# Antibody Fv variants against a plasmid stabilization system protein

Target, a plasmid stabilization system protein from the TACK group: MLAVKIHKSALKELNSLPTNMRSKILYACKSMTNDPFEGDVKPLTGLSGVFRKRVGDYRIAFSVNFAANEVLIIKIGKREKFYEEL

Starting Fv: VH: EVQLQQSGPGLVKPSQTLSLTCAISGDSMSKSVSLYNWIRQSPSRGLEWLGRTVSNVKNANDYAVSVKSRITINPDTSKNQFSLQLNSVTPEDTAVYYCARRLLPSDNSDDDKIKIVWGQGTMVTVSS VL: QAVVTQPASVSGSPGQSITISCTGTSSDVGNLKYVSWYQQHPGKAPKLIIYEVSKRPSGISYRFSGSKSGNTASLTISGLQAEDEANYYCSSSPNMRSFGGGTKVTVL

The predicted pose of the binder on its target:
């Protein structure tokens, strides 16, 4: 099981979401303990080792360090804002 | 079209290492990100996922708990191949072994369709 | 990984519809949202026929359909044909990490 950690800035973004979407995003992050590549996951262009998971209109950027047994949640945002701030 | 071609010996003695290779044609491991899996099938255990690697991602190996102490999966992008090594085999490791690939298309790609391809299978018997 | 259960066998006559169930055996009902179905003829590798509960890959006949209700996913084969005689596996994982025990379909 991978340990899921949330970067401070991503936690702030998570807490600013509407309640129903925050719950869906949090569930998606927690499911990465089993398989981070489950769901609508694609590698981010130009960012080696960084992936994004789509949840509705939102994107979760994450990286995986299998040597450290960790997933790091880097960014959460709506599709347009998500790509602008990367 | 992408194809996976397996190779390796079909007979392995107990306590030895099972070694198989899966060659990819029709796409480059160095130019795409894909999940490369080994899965085996036996009458007693059915289909059993053994592990995977992720192309173009360092330290990306993930192994089933049941075999984690004995398994190694090695990508070789220069040969467009990936391999399975399973140490210290017993007759319970007798199975048909498959490699399988799931493409993760780039985020800026319009292609949303799932892309999974399997190798032809290799029957491996562990017997003295 | 969520454990799923399938019936060992299902049979039908040509032209009929049959349904194969895939039931979660734990509180992990949510894992069924990524259910896939594979068809395997003797001596061949499994072939993906349904993913994400109900989606068909390119080249898969519309006679194959999938659905989900509660903790049970279902594969339905309509207009049953002799070539449908095979083993069918459900998986709760889109990444081939977990499989049901398989269902042998016999065409009478």
């Amino acid at each position: 099981m991978l340990a899921v950690k949330i970067h401070k800035s991503a936690l702030k973004e998570l807490n600013s979401l509407p309640t129903n979407m925050r719950s869906k995003i949090l569930y998606a992050c927690k499911s990465m303990t089993n398989d981070p590549f489950e769901g609508d996951v694609k590698p981010l262009t130009g960012l080696s080792g960084v992936f994004r998971k789509r949840v509705g209109d939102y994107r979760i950027a994450f990286s995986v360090n299998f040597a450290a047994n960790e997933v790091l949640i880097i960014k959460i945002g709506k599709r347009e804002k998500f790509y602008e701030e990367l | 079209e992408v194809q996976l071609q397996q190779s390796g010996p079909g007979l392995v003695k107990p306590s030895q290492t099972l070694s198989l290779t899966c060659a990819i044609s029709g796409d480059s491991m160095s130019k795409s990100v894909s999940l490369y899996n080994w899965i085996r099938q036996s009458p007693s255990r059915g289909l059993e996922w053994l592990g995977r690697t992720v192309s173009n991602v360092k330290n990306a190996n993930d192994y089933a708990v049941s075999v984690k102490s004995r398994i190694t999966i090695n990508p070789d992008t220069s040969k467009n191949q990936f391999s399975l090594q399973l140490n210290s085999v017993t007759p319970e490791d007798t199975a048909v072994y498959y490699c399988a690939r799931r493409l993760l298309p780039s985020d800026n790609s319009d292609d949303d369709k799932i892309k999974i391809v399997w190798g032809q299978g290799t029957m491996v018997t562990v017997s003295s | 990984q969520a454990v799923v259960t399938q019936p060992a066998s299902v049979s039908g006559s040509p032209g009929q519809s049959i349904t194969i169930s895939c039931t979660g055996t734990s509180s992990d009902v949510g894992n069924l949202k990524y259910v896939s179905w594979y068809q395997q003829h003797p001596g061949k590798a499994p072939k993906l026929i349904i993913y994400e509960v109900s989606k068909r890959p390119s080249g898969i006949s519309y006679r194959f359909s999938g659905s989900k209700s509660g903790n049970t996913a279902s594969l339905t084969i309509s207009g049953l044909q002799a070539e449908d005689e095979a083993n069918y596996y459900c998986s709760s994982s889109p990444n081939m990490r977990s499989f049901g025990g398989g269902t042998k379909v016999t065409v009478l």

The site included target loop residues D35 to G39, the stretch from K42 to T45, strand residues F51 and R52, and a loop carrying F66 and A67. It mixed aromatic surface with both acidic and basic groups. Nothing was measured: all structures and outcomes here were computed predictions.

Numbering is sequential along each chain and follows no antibody scheme. Binder residues are marked heavy or light. Each variant was built on, and compared with, the best design at that point, called the parent.

## Around the target's D35–G39 loop

The predicted effect of heavy L35W on binding, judged against the parent, was a reduction. In CDR-H1, the leucine had rested against target F37. Tryptophan kept that contact and reached target V41, but the surrounding interface shifted. Some heavy-chain contacts formed, while heavy A60 left target F66, light Y34 left target G39 and light P94 left target E38. The larger ring may have disturbed how the Fv sat.

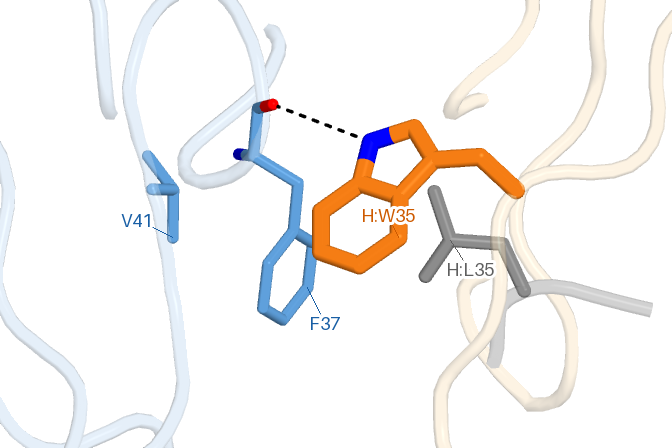
Heavy L35W beside target F37 and V41, with the old side chain gray, the new one orange and target residues blue. In every panel, a dashed line is a polar contact in that particular model; the text goes by what most predictions agree on, which may be fewer bonds.

Relative to the parent, modelled binding deteriorated sharply with heavy L104I + light Y34K + light R97H. Heavy L104 had touched target P43, light Y34 had covered target E38 and G39, and light R97 had made a salt bridge to target D35 and a hydrogen bond to the target N34 backbone. The variant could not be placed reliably on the target, so the loss could not be traced to any one mutation.

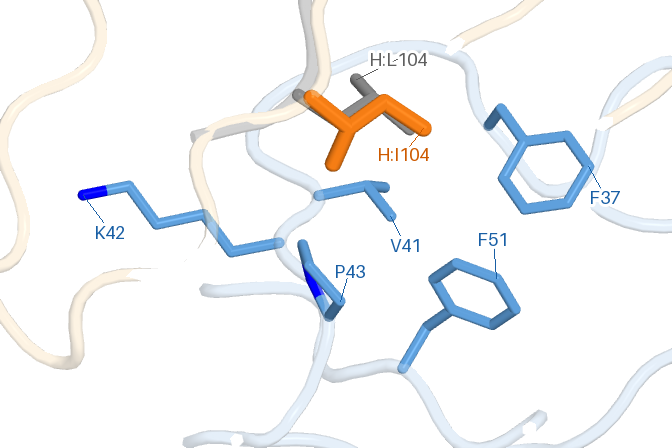
Heavy L104I with target F37, V41, K42, P43 and F51.

Heavy R52L + light S93T + light N95H gave what was likely a poorer binder than the parent. Leucine removed the salt bridge from heavy R52 to target D35. Light N95 had hydrogen-bonded to target D35 and the F37 backbone, whereas histidine only leaned on target E38. Light position 93 had no stable contact in either form. Lost polar pairing around target D35 was a plausible cause, though the mutations were not separated.

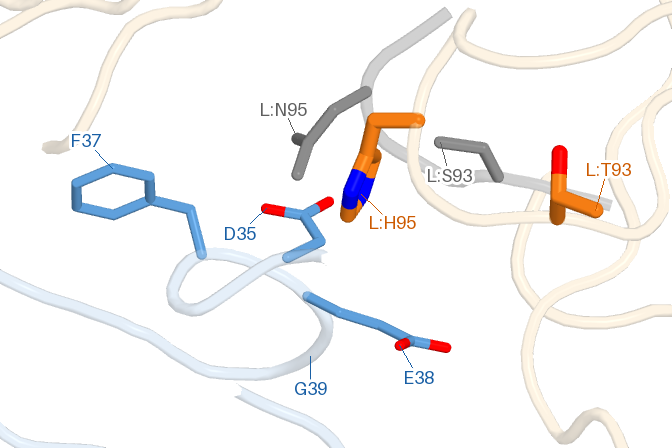
Light N95H and light S93T with target D35, F37, E38 and G39.

Carrying heavy R52N + light Y34H + light S93I, the Fv was predicted to bind far worse than the parent. The short, neutral asparagine gave up the salt bridge to target D35, which the new isoleucine only grazed. Histidine retained the tyrosine's contact with target G39 but not E38. New heavy-chain contacts at target N65 and F66 apparently could not make up for thinner coverage of the acidic loop.

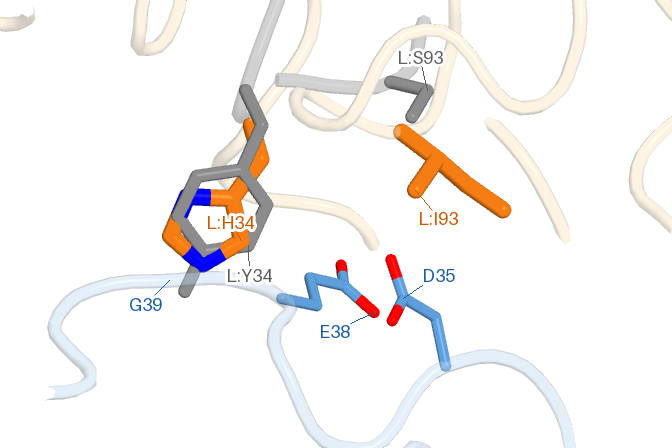
Light Y34H and light S93I with target D35, E38 and G39.

## CDR-H3 beside target K42

Should heavy P105R be adopted, the prediction was that the target would be held more weakly than by the parent. Proline had only brushed target K42 and P43. Arginine lay against target K42 and brought positive charges close together, which may have outweighed the added contact. The starting design remained the parent.

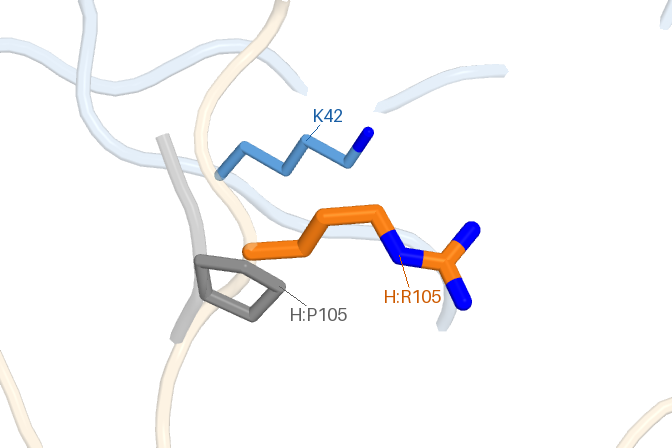
Heavy P105R beside target K42.

Heavy D107I was predicted to favor complex formation, and this variant became the parent. Aspartate had made a salt bridge to target R52, a hydrogen bond to target Y83 and a backbone hydrogen bond with target P43, and had touched target L44. Isoleucine instead lay against target K42 and R52, whose long side chains offer nonpolar surface beneath their charges.

Elsewhere, heavy N56 gained a backbone hydrogen bond to target S48, heavy V57 met target G49, and heavy L104 met target F37. The benefit may have come as much from this wider resettling as from the isoleucine's own contacts.

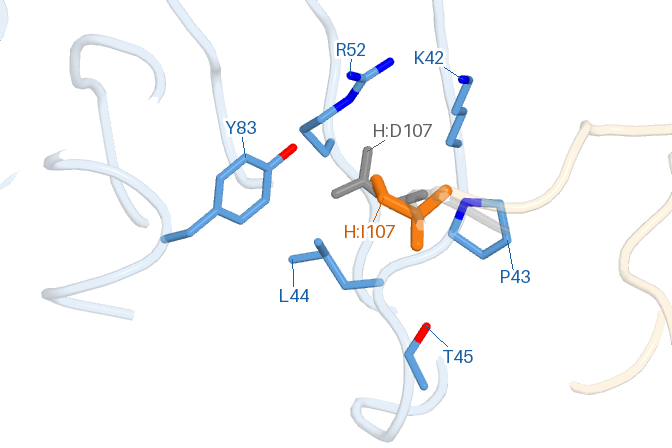
Heavy D107I with target K42, P43, L44, T45, R52 and Y83.

## CDR-H2 and CDR-H3 around target F51

Judged against the new parent, the computed effect of heavy V57T on binding was an improvement, and the mutation was kept. Threonine, similar to valine in size but bearing a hydroxyl, stayed on target F51 and let go of G49. Heavy V54 reached target F51, heavy N59 reached target N65, and heavy I107 traded target R52 for L44. No hydrogen bond from the hydroxyl to the target appeared, so the local contacts did not explain the gain.

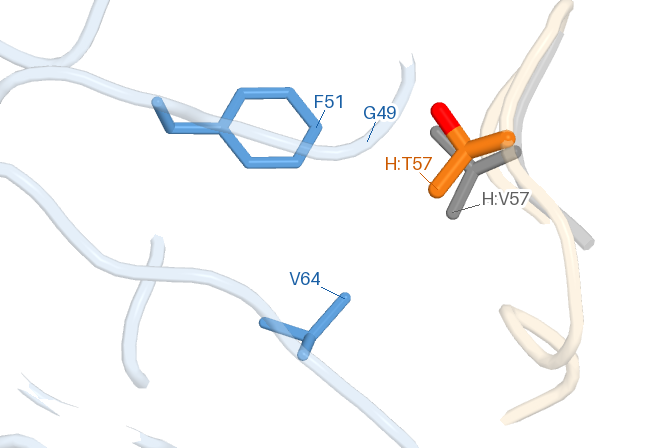
Heavy V57T with target G49, F51 and V64.

With heavy T57V + heavy K58P + heavy I107P, predicted binding deteriorated greatly relative to the parent. The restored valine still met target F51, while heavy P58 lost the lysine's faint contact with target V64. Heavy P107 sat on target P43 and T45 instead of K42 and L44, and heavy L104 came away from target F37. Undoing the threonine and constraining both loops with proline could each have contributed.

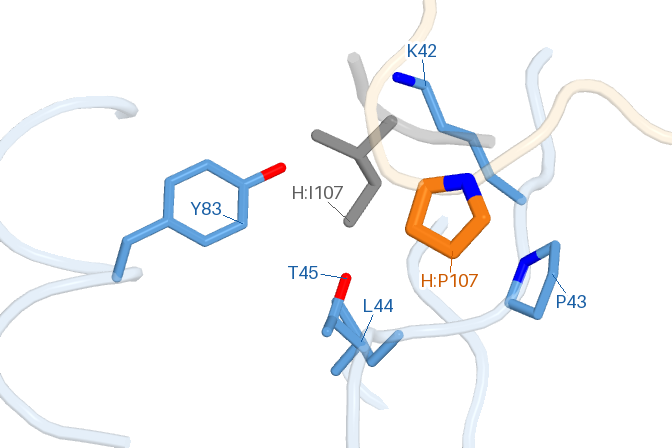
Heavy I107P with target K42, P43, L44, T45 and Y83.

Heavy N56L + heavy N59L + heavy L104V produced a much poorer predicted binder than the parent. Heavy N56 and N59 had made backbone hydrogen bonds with target S48 and F66, respectively, and heavy L104 had spanned target F37 and F51. No dependable arrangement of the complex emerged, leaving no new contacts to interpret. The asparagines may have supported the shape of CDR-H2, and valine may have been too short to span the rings.

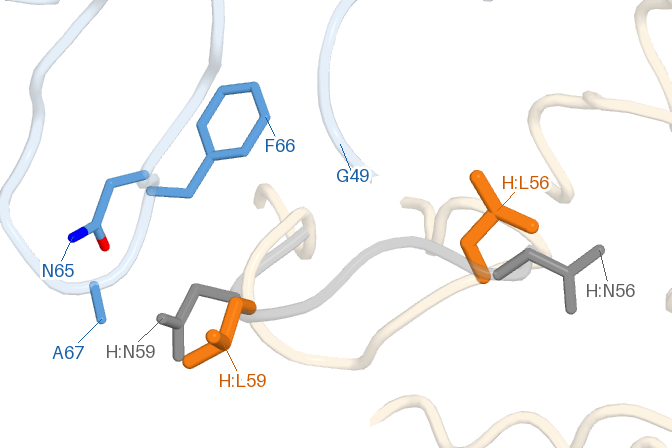
Heavy N59L and heavy N56L, laid onto the parent's pose, with target G49, N65, F66 and A67.

## CDR-L3 and CDR-H3 at the charged patches

Carrying light R97A, the Fv was expected to bind worse than the parent. Alanine made no lasting contact, giving up both the salt bridge to target D35 and the hydrogen bond to the target N34 backbone. Heavy R102 formed hydrogen bonds to the backbone of target F37 and G39, but these apparently did not compensate. This single mutation supported a role for the long, positive side chain at light position 97.

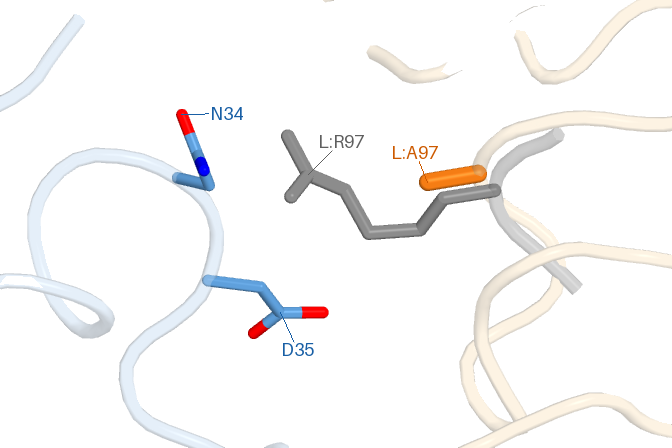
Light R97A beside target N34 and D35.

Were heavy I107E adopted, the target was predicted to be held about as tightly as before, so the parent kept isoleucine. Glutamate preserved the contacts with target K42 and L44, and added a salt bridge to target R52 and a hydrogen bond to target Y83. The cost of taking a charge out of water may have cancelled those gains. Its extra methylene perhaps let it lie along target K42 in a way the original aspartate had not.

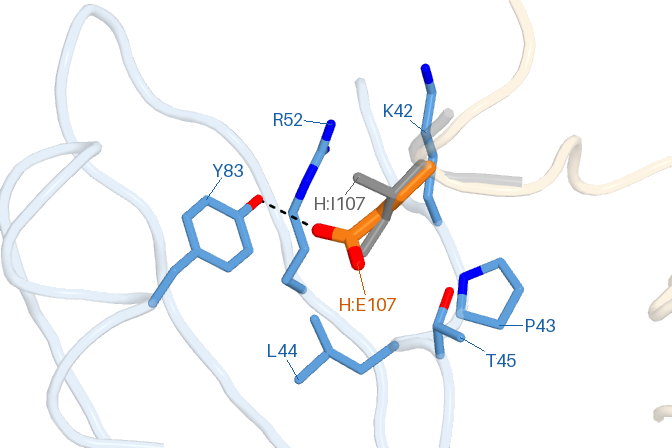
Heavy I107E with target K42, P43, L44, T45, R52 and Y83.

Heavy P105E was predicted to strongly disfavor complex formation compared with the parent. Proline had by now settled against target K42. Glutamate formed no salt bridge with that lysine and moved to target P43, while heavy I107 lost target K42 and L44. Since both charges had fared poorly at heavy position 105, proline probably mattered for holding CDR-H3 in shape.

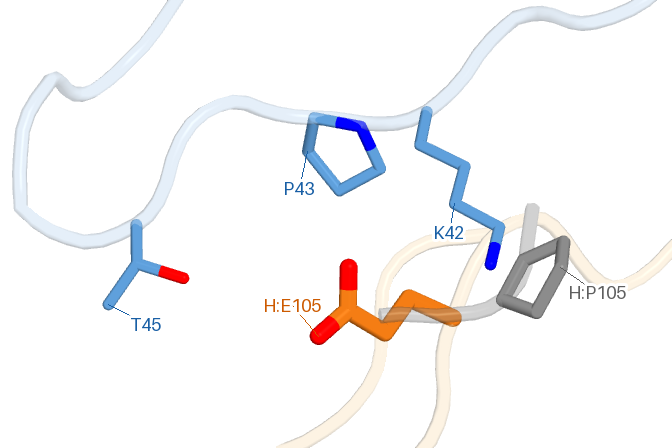
Heavy P105E with target K42, P43 and T45.

## CDR-H2 and CDR-L1

The modelled effect of heavy K58P + heavy A60G + light G30R on binding was an improvement over the parent, and all three mutations were carried forward. Heavy P58 rested on target S48, replacing a glancing contact with target V64. Heavy G60 only skimmed target F66, as alanine had. Light R30 lay against target Y27, which glycine had scarcely reached.

Arginine's broad, flat end suits an aromatic ring, and glycine may have helped CDR-H2 accommodate the proline, but no mutation could be credited alone. Heavy K58P had also appeared in a much poorer variant with different partners.

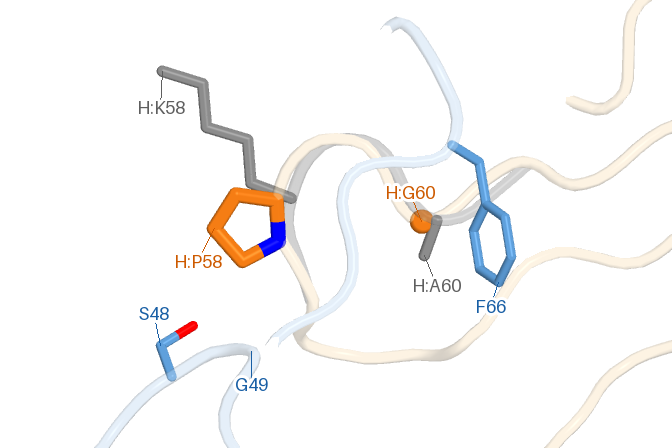
Heavy K58P and heavy A60G with target S48, G49 and F66.

Relative to this parent, computed binding deteriorated with heavy R52Y. Tyrosine stayed on target F37 and reached F66, but replaced the salt bridge to target D35 with a hydrogen bond. Heavy P58 also left target S48. The added aromatic contact seemed a poor exchange for the charge pair, consistent with the earlier variants containing leucine or asparagine here.

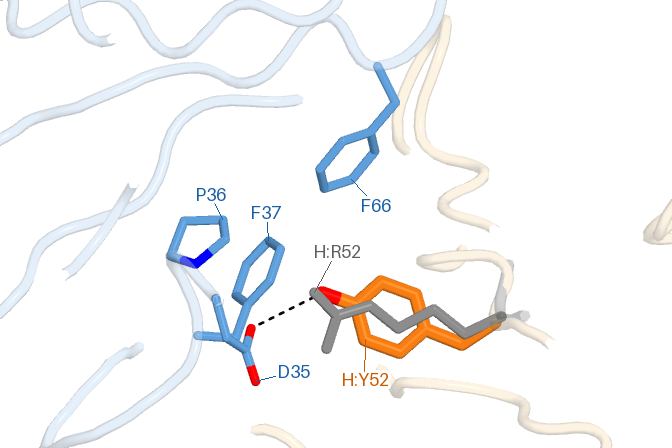
Heavy R52Y with target D35, P36, F37 and F66.

Heavy P58T gave a binder predicted to be on par with the parent, and proline was retained. Threonine left target S48 and just brushed V64. Heavy V54 replaced heavy T57 on target F51, heavy N59 gained a hydrogen bond to target N65, and heavy R52 lost target F37. These exchanges apparently balanced, suggesting that proline was not essential here.

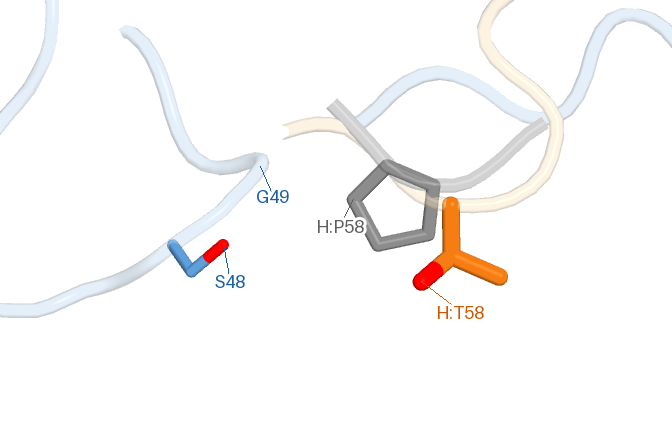
Heavy P58T beside target S48 and G49.

## The whole interface

The best design carried heavy V57T + heavy K58P + heavy A60G + heavy D107I + light G30R. It was predicted to bind far better than the starting Fv, and its interface was modelled with confidence.

Final Fv: VH: EVQLQQSGPGLVKPSQTLSLTCAISGDSMSKSVSLYNWIRQSPSRGLEWLGRTVSNTPNGNDYAVSVKSRITINPDTSKNQFSLQLNSVTPEDTAVYYCARRLLPSINSDDDKIKIVWGQGTMVTVSS VL: QAVVTQPASVSGSPGQSITISCTGTSSDVRNLKYVSWYQQHPGKAPKLIIYEVSKRPSGISYRFSGSKSGNTASLTISGLQAEDEANYYCSSSPNMRSFGGGTKVTVL

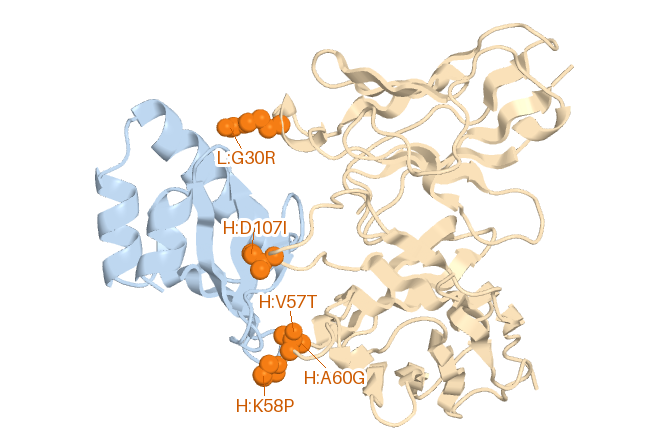
The final complex, with the target pale blue, the binder pale orange and side chains that differ from the start as orange spheres.

The predictions favored positive and hydrogen-bonding groups around target D35: arginine at heavy 52 and light 97 and, on less direct evidence, asparagine at light 95. Over target F37 and F51 they favored moderately sized side chains, with leucine at heavy 35 and threonine at heavy 57. Heavy N56, N59 and L104 and light Y34 also seemed worth keeping, although they were changed only in combinations.

Beside target K42, the preference was for proline at heavy 105 and a side chain at heavy 107 able to lie along the lysine, either isoleucine or glutamate. Heavy 58 accepted proline or threonine. Light R30 on target Y27 and heavy G60 were favored only as part of a group.

The changes to avoid, by these predictions, were removing either arginine near target D35, putting tryptophan at heavy 35, and exchanging heavy P105 for a residue of either charge.